The target is a DUF5611 domain-containing protein from a Methanomassiliicoccales archaeon.

Target sequence: MMEYDIKRGHFKNIESDGLKDMLTEFFGGYQEDGDTLIANYGAMIEMRVKVLSKSSLVVETKTDTNVSDDVAMDTIRKFNKFLESATGLNSKQRRDRLSKKAKEGKL

Starting nanobody, numbered sequentially along the chain: QVQLQESGGGLVQAGGSLRLSCTVSGRIFILSNMGWFRQAAGKGREFVAAMNNAEGFPYHTDSVKGRFTISKDSAKNTMYLQMNSLKPEDTAVYYCAHDGRLTIVTKEEDYDNWGQGTQVTVSS

Folding the sequences together gives this model.
Amino acid sequence: MMEYDIKRGHFKNIESDGLKDMLTEFFGGYQEDGDTLIANYGAMIEMRVKVLSKSSLVVETKTDTNVSDDVAMDTIRKFNKFLESATGLNSKQRRDRLSKKAKEGKL
Amino acid sequence: QVQLQESGGGLVQAGGSLRLSCTVSGRIFILSNMGWFRQAAGKGREFVAAMNNAEGFPYHTDSVKGRFTISKDSAKNTMYLQMNSLKPEDTAVYYCAHDGRLTIVTKEEDYDNWGQGTQVTVSS
Repeated sequence: MMEYDIKRGHFKNIESDGLKDMLTEFFGGYQEDGDTLIANYGAMIEMRVKVLSKSSLVVETKTDTNVSDDVAMDTIRKFNKFLESATGLNSKQRRDRLSKKAKEGKL
Repeated sequence: QVQLQESGGGLVQAGGSLRLSCTVSGRIFILSNMGWFRQAAGKGREFVAAMNNAEGFPYHTDSVKGRFTISKDSAKNTMYLQMNSLKPEDTAVYYCAHDGRLTIVTKEEDYDNWGQGTQVTVSS
């Protein structure tokens, strides 16, 4: 389970149906389990995503690791594009924020 | 499905270094989350470090940060744990582990596959 920062001012894009629309766009749909949204795509058997606060998104994933490299790379690309859309932060910005938290002891 | 084998453990004096290796049968899958755990005598297994390809980000627990470095060599299907400035409290059996999550995870229960372990003993 990983907690991702949501860029300041970005929450308005995911509130209400925004996150559900993104799951449909990137993964073709979603299911609901309480306040958690569930999707699958390619090698990603299950992604569980929950808005923790206006500044935080929680994601947990499970994959079939025994797939072709092409399926794996497409899955990673879609996952990272979804996270960028949902958080407003690209992969480098997400890594930089996680690295800063680790240096500060906040993980 | 995935088989892991640790090596590189042994006896070392405090302040010394060791490099642990984890060889993966077949290949390290692109979707793999790879981790190191350790278990001191009479204690539970605790998280040490992890990395995965989706995030491209290694993570180390606070007690080893700055001293231990996780890395990999995909051509050799091998993950490494470089351990520097070793302390007696680092004495443990070290395990490598594998999981198929796209995000880094730190909990023992999140890892599906485990090696047999390698003993590291740090003498004072």

All structures and effects described here are computed predictions, and none has been tested in the lab.

## Round 1: Glu55Leu and Gly100Ala

The binder takes Glu55Leu in CDR2 and Gly100Ala in CDR3, and the predicted verdict is destabilizing for binding. Originally, Glu55 hydrogen-bonds to and packs against target Tyr4, while Gly100 hydrogen-bonds to Thr63 through its backbone. Leucine lacks a polar tip, and alanine may crowd the backbone pairing. The variant has no reliable pose, however, so the cause is uncertain. The starting design remains the baseline.

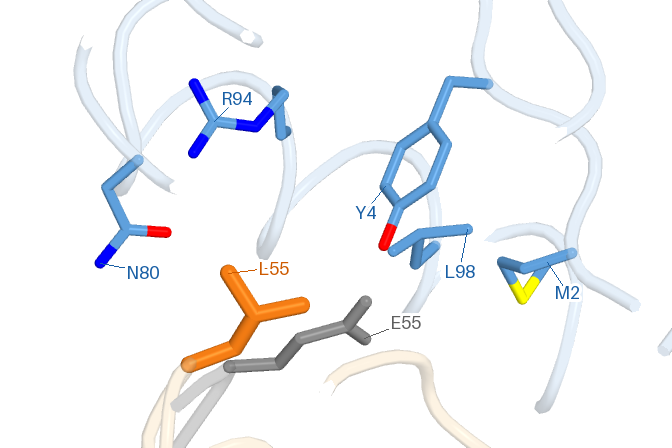
Glu55Leu near target Tyr4 and Met2, with the old side chain gray, the new one orange and target residues blue. Each close-up shows one of several predicted models, with close polar atoms joined by dashes; the description keeps to bonds found in a majority of the models.

## Round 2: Glu55Tyr and Ile104Lys

Introducing Glu55Tyr and Ile104Lys sharply decreases predicted affinity, and the binder cannot be placed with confidence. A bulky ring replaces the glutamate that bonds to target Tyr4, while CDR3's Ile104, which only grazes target Met2, becomes charged. Either could be responsible, and neither is kept.

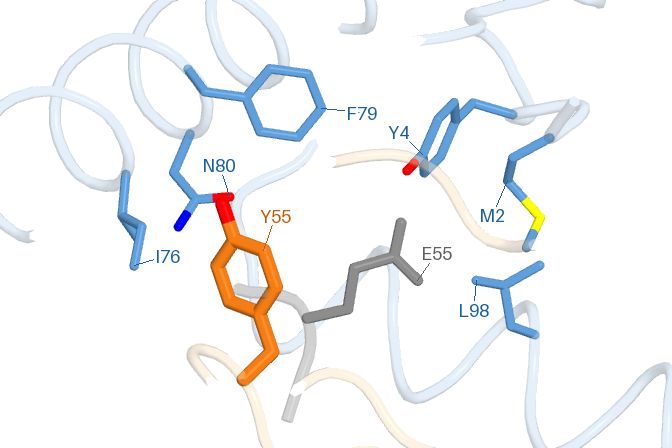
Glu55Tyr, overlaid on the earlier pose, near target Tyr4 and Met2.

## Round 3: Ile30Asn and Leu31Arg

Bearing Ile30Asn and Leu31Arg in CDR1, the binder is expected to bind less strongly. In the baseline, Ile30 rests on target Asp69 and Ala72, and Leu31 on Thr65, Ala72 and Ile76. Polar replacements probably suit this partly greasy helix face poorly, though there is no dependable pose to check. The baseline stands.

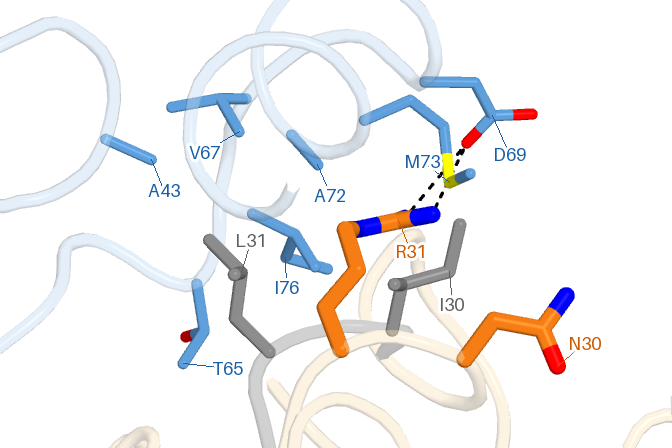
Ile30Asn and Leu31Arg near target Thr65, Asp69, Ala72 and Ile76.

## Round 4: Gly100Ser and Leu102Trp

For Gly100Ser with Leu102Trp, the computed verdict is strongly destabilizing. CDR3's Leu102 normally nestles among target Met44, Thr61, Thr63 and Phe79, with its backbone bonded to Thr61. Tryptophan may overfill that pocket, or serine may disturb Gly100's pairing with Thr63. No convincing pose emerges, and both are dropped.

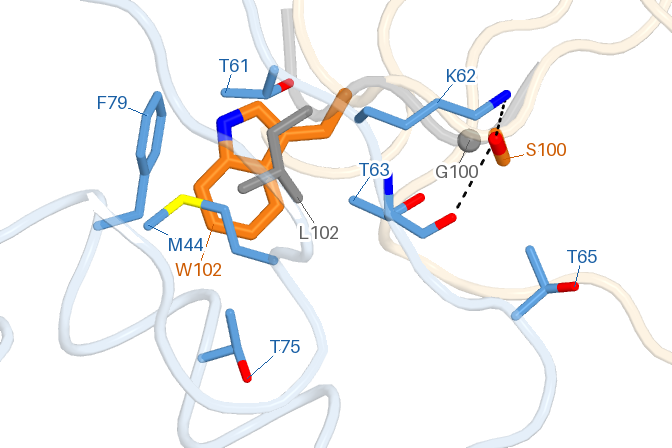
Gly100Ser and Leu102Trp near target Met44, Thr61, Thr63 and Phe79.

## Round 5: Leu102Val

Introducing Leu102Val alone greatly lowers modelled affinity and leaves the pose unresolved. Valine is still hydrophobic, but it is shorter and branches closer to the backbone, so it may not reach target Met44 and Phe79. Together with the tryptophan variant, this suggests a pocket that is selective about shape. Leucine stays.

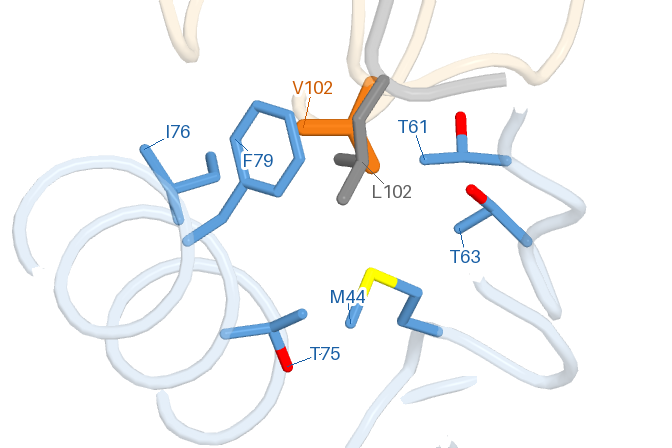
Leu102Val among target Met44, Thr61, Thr63 and Phe79.

## Round 6: Phe29Ser and Asp110Glu

With Phe29Ser in CDR1 and Asp110Glu in CDR3, the binder is predicted to bind more strongly. Neither old residue has a persistent target contact. Ser29 now packs against Thr65, and the longer Glu110 reaches the backbone of Met1 for a hydrogen bond, despite lying near the like-charged Glu60.

Binder Ile30 shifts from Asp69 to Met73 and Ile76, and Leu31 gains a backbone bond to Thr63, while Ala54 loses its bond to Asn80. A better-seated CDR1 may contribute, but the two changes cannot be separated. Both enter the baseline.

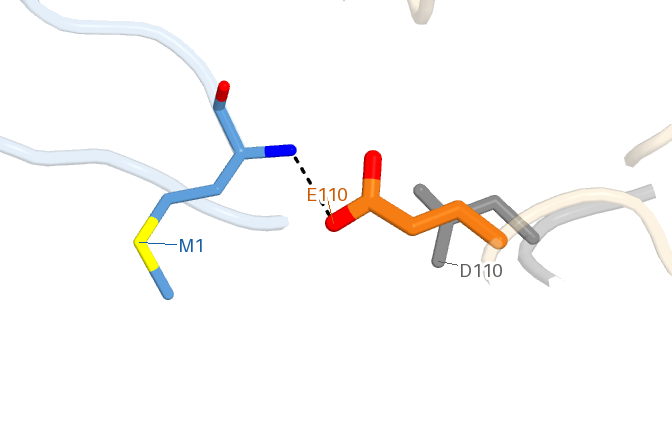
Asp110Glu beside target Met1.

## Round 7: Gly56Asp and Arg101Ser

Next come Gly56Asp in CDR2 and Arg101Ser in CDR3, which are computed to stabilize binding. Position 56 only brushes target Arg95, before and after. Arg101 has a salt bridge to target Glu60, but also presses against the positive Lys62. Serine gives up both, keeps the hydrogen bonds to Thr61's backbone and Thr63, and adds one to Thr61's side chain. Binder Glu110 also gains a backbone bond to Lys62.

Less repulsion and an extra bond plausibly outweigh the lost salt bridge, though Asp56 may contribute. Both are carried forward.

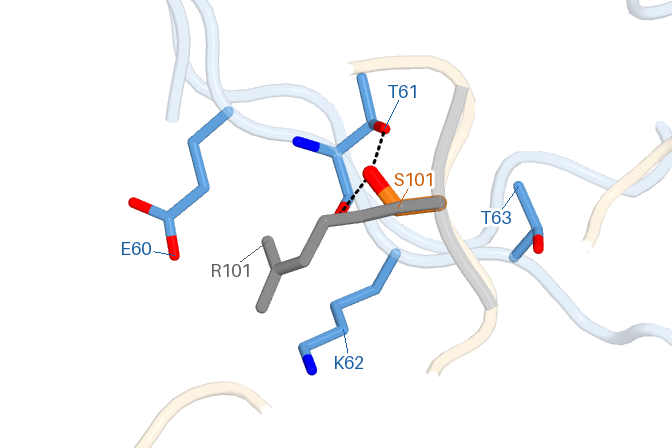
Arg101Ser beside target Glu60, Thr61, Lys62 and Thr63.

## Round 8: Tyr59Trp

Introducing Tyr59Trp in CDR2 leaves predicted affinity about the same. Tyrosine packs on target Leu107 and hydrogen-bonds to its backbone, while tryptophan keeps only the packing. The bond may matter little, or the larger ring may compensate. The baseline retains tyrosine.

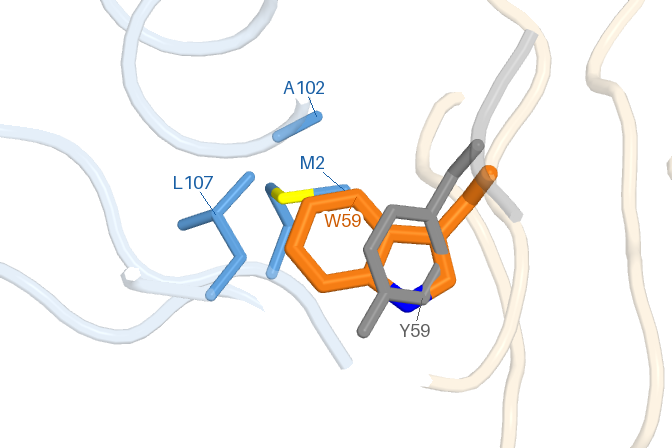
Tyr59Trp near target Ala102 and Leu107.

## Round 9: Ile104Leu

Bearing Ile104Leu, the binder is expected to bind much more strongly. Both residues pack against target Met2 and form a backbone-to-backbone bond with Met1, and neighboring Thr103 actually loses its Met2 contact. The contacts therefore don't explain the gain, although leucine's more distant branch point may fit better here. Leu104 joins the baseline.

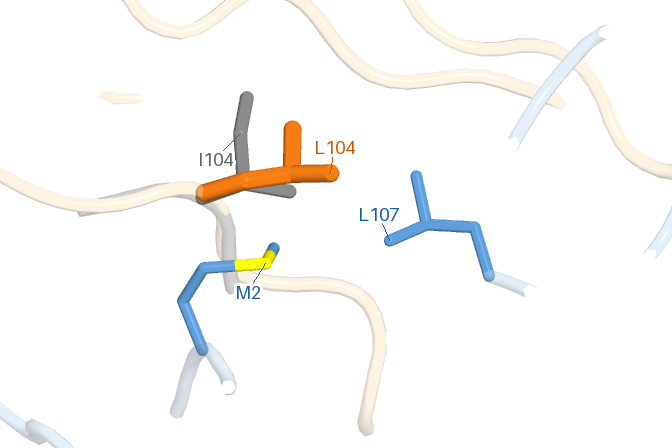
Ile104Leu near target Met2 and Leu107.

## Round 10: His98Tyr and Leu104Ile

Combining His98Tyr in CDR3 with the reversal Leu104Ile is predicted to destabilize binding. Either ring at 98 only skims target Thr65. Ile104 still packs on Met2 but loses the Met1 backbone bond. Binder Thr103 regains Met2, while Phe57 loses Leu107. This agrees with a preference for leucine at 104, though Tyr98 may share the blame. Neither is adopted.

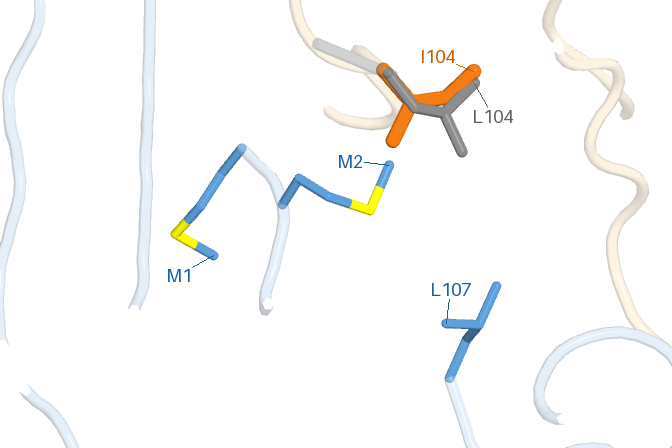
Leu104Ile near target Met1, Met2 and Leu107.

## Round 11: Asn33Thr and Asp99Val

Introducing Asn33Thr in CDR1 and Asp99Val in CDR3 increases computed affinity. Neither new residue makes steady contact with the target, and Asp99's packing and salt bridge with Lys62 disappear. Binder Thr103, however, trades Tyr4 and Phe79 for Met2 and Val59 and gains a backbone bond to Thr61, while Ala54 leaves Ile76. The benefit may be indirect, through a reshaped CDR3. Both changes enter the baseline.

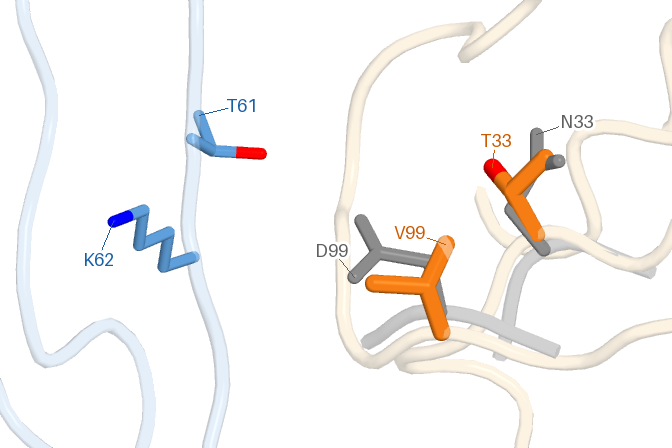
Asn33Thr and Asp99Val, with target Thr61 and Lys62.

## Round 12: Arg27Asn and Phe57Tyr

With Arg27Asn in CDR1 and Phe57Tyr in CDR2, the binder is modelled to bind less strongly. Asparagine forfeits Arg27's salt bridge to target Asp69. Phe57 lies against Leu98, Ser99 and Leu107, whereas tyrosine packs only on Leu98 and bonds to its backbone. That bond apparently cannot offset the combined losses, and the baseline holds.

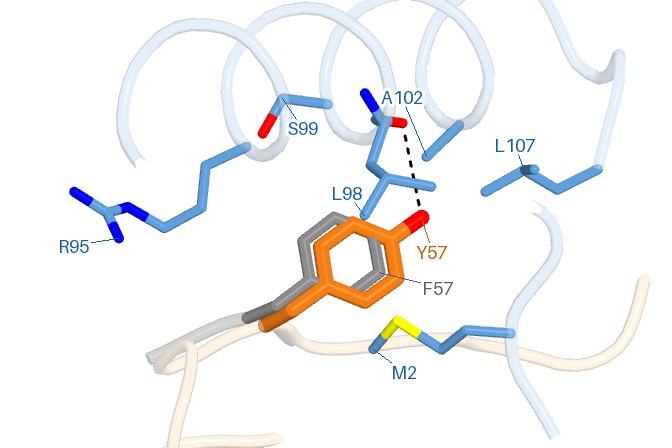
Phe57Tyr near target Leu98, Ser99 and Leu107.

## Round 13: Ser101Leu

For Ser101Leu alone, the predicted verdict is strongly destabilizing. Leucine packs on target Thr61 and keeps the backbone bond to Thr63, but cannot replace serine's two bonds to Thr61. Binder Thr103 also loses its side-chain bonds to Thr61, and Leu104 its bond to Met1. Gly100 and Glu110 gain bonds, yet the polar network around Thr61 seems to matter more. Serine stays.

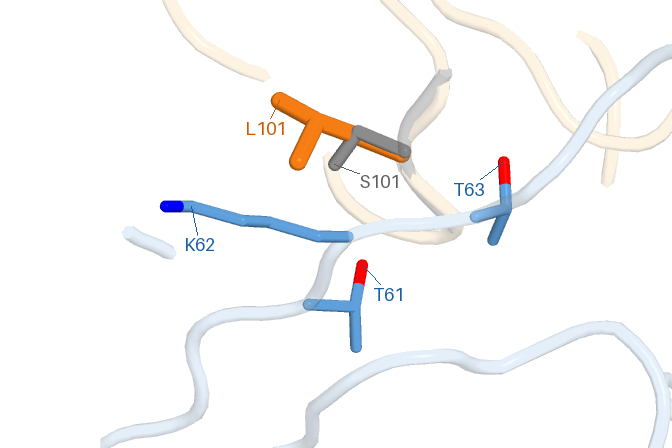
Ser101Leu beside target Thr61, Lys62 and Thr63.

## Round 14: Phe57Gln and Ser101Tyr

Introducing Phe57Gln and Ser101Tyr cuts expected affinity substantially. Gln57 touches target Arg95 in place of phenylalanine's three partners. Tyr101 lies across Glu60, Thr61 and Lys62 without any of serine's hydrogen bonds, and binder Thr103 loses Val59 and bonds to Thr61. Extra helix packing by Ile30 and Ala54 does not appear to compensate, and both changes are discarded.

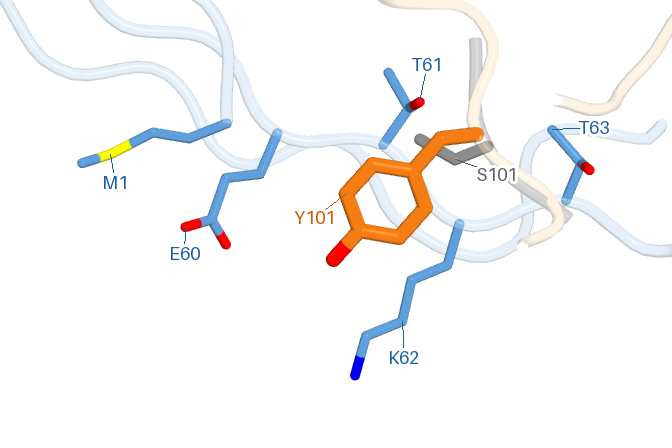
Ser101Tyr near target Glu60, Thr61 and Lys62.

## Round 15: Ser29Thr and Leu104Trp

Bearing Ser29Thr and Leu104Trp, the binder is predicted to bind far less strongly. Thr29 still touches target Thr65, while Trp104 keeps Met1 and Met2 and adds Leu107. Binder Leu31 gains Ala43, and framework Lys65 loses its bond to the backbone of target Ala102. These modest shifts hardly explain the drop, though tryptophan's bulk may strain the fit. The baseline is unchanged.

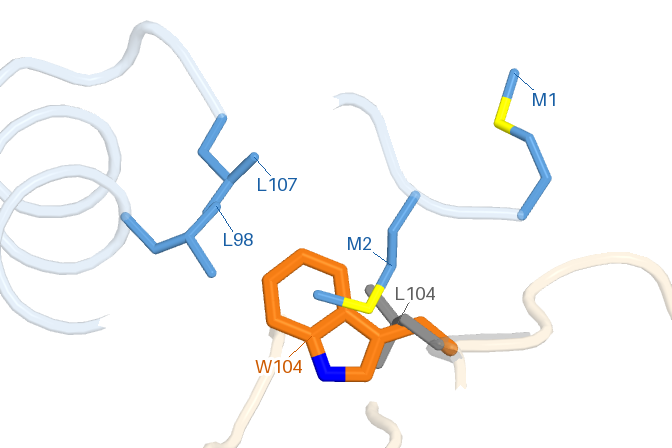
Leu104Trp near target Met1, Met2 and Leu107.

## Round 16: Ser101Gly and Thr103Pro

The pairing of Ser101Gly and Thr103Pro is computed to be strongly destabilizing. Gly101 retains only the backbone bond to target Thr63. Pro103 packs on Met2, Thr61 and Phe79, but has neither a hydroxyl nor a backbone NH, so both positions lose their hydrogen bonds to Thr61. Binder Phe57 also loses its packing, while Glu55 gains a salt bridge to Arg95. The dismantled Thr61 network is a likely cause, and neither change is kept.

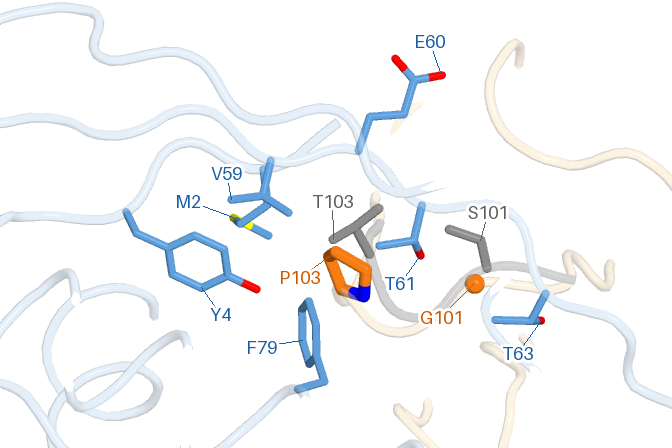
Ser101Gly and Thr103Pro near target Met2, Thr61, Thr63 and Phe79.

## What the predictions favor

The best design comes from round 11 and carries Phe29Ser, Asn33Thr, Gly56Asp, Asp99Val, Arg101Ser, Ile104Leu and Asp110Glu. It has a confidently modelled interface and is predicted to bind far better than the starting nanobody.

Final sequence: QVQLQESGGGLVQAGGSLRLSCTVSGRISILSTMGWFRQAAGKGREFVAAMNNAEDFPYHTDSVKGRFTISKDSAKNTMYLQMNSLKPEDTAVYYCAHVGSLTLVTKEEEYDNWGQGTQVTVSS

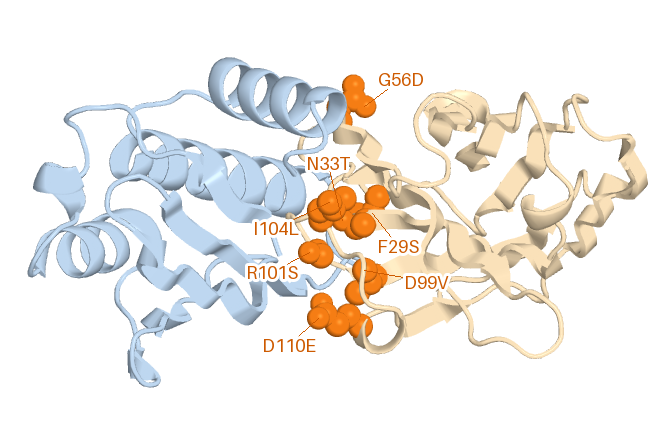
The final complex, with the target pale blue, the binder pale orange and side chains that differ from the start as orange spheres.

The predictions favor a CDR3 that hydrogen-bonds along the target strand from Thr61 to Thr63, using Gly100's backbone and the small hydroxyl side chains of Ser101 and Thr103. They favor leucine at 102, in the pocket by Met44 and Phe79, and again at 104, against Met2. These leucines and Ser101 have the clearest support, from single changes.

Evidence from paired changes suggests keeping hydrophobic Ile30 and Leu31 against target Ile76, Arg27 opposite Asp69, Glu55 beside Tyr4, and Phe57 on Leu98 and Leu107. Position 59 accepts either tyrosine or tryptophan.

The predictions argue against trading Thr61's hydrogen bonds for packing, resizing Leu102, or placing charge or extra bulk at 104. Salt bridges to target Glu60 and Lys62 appear dispensable, and an added contact does not guarantee a better fit.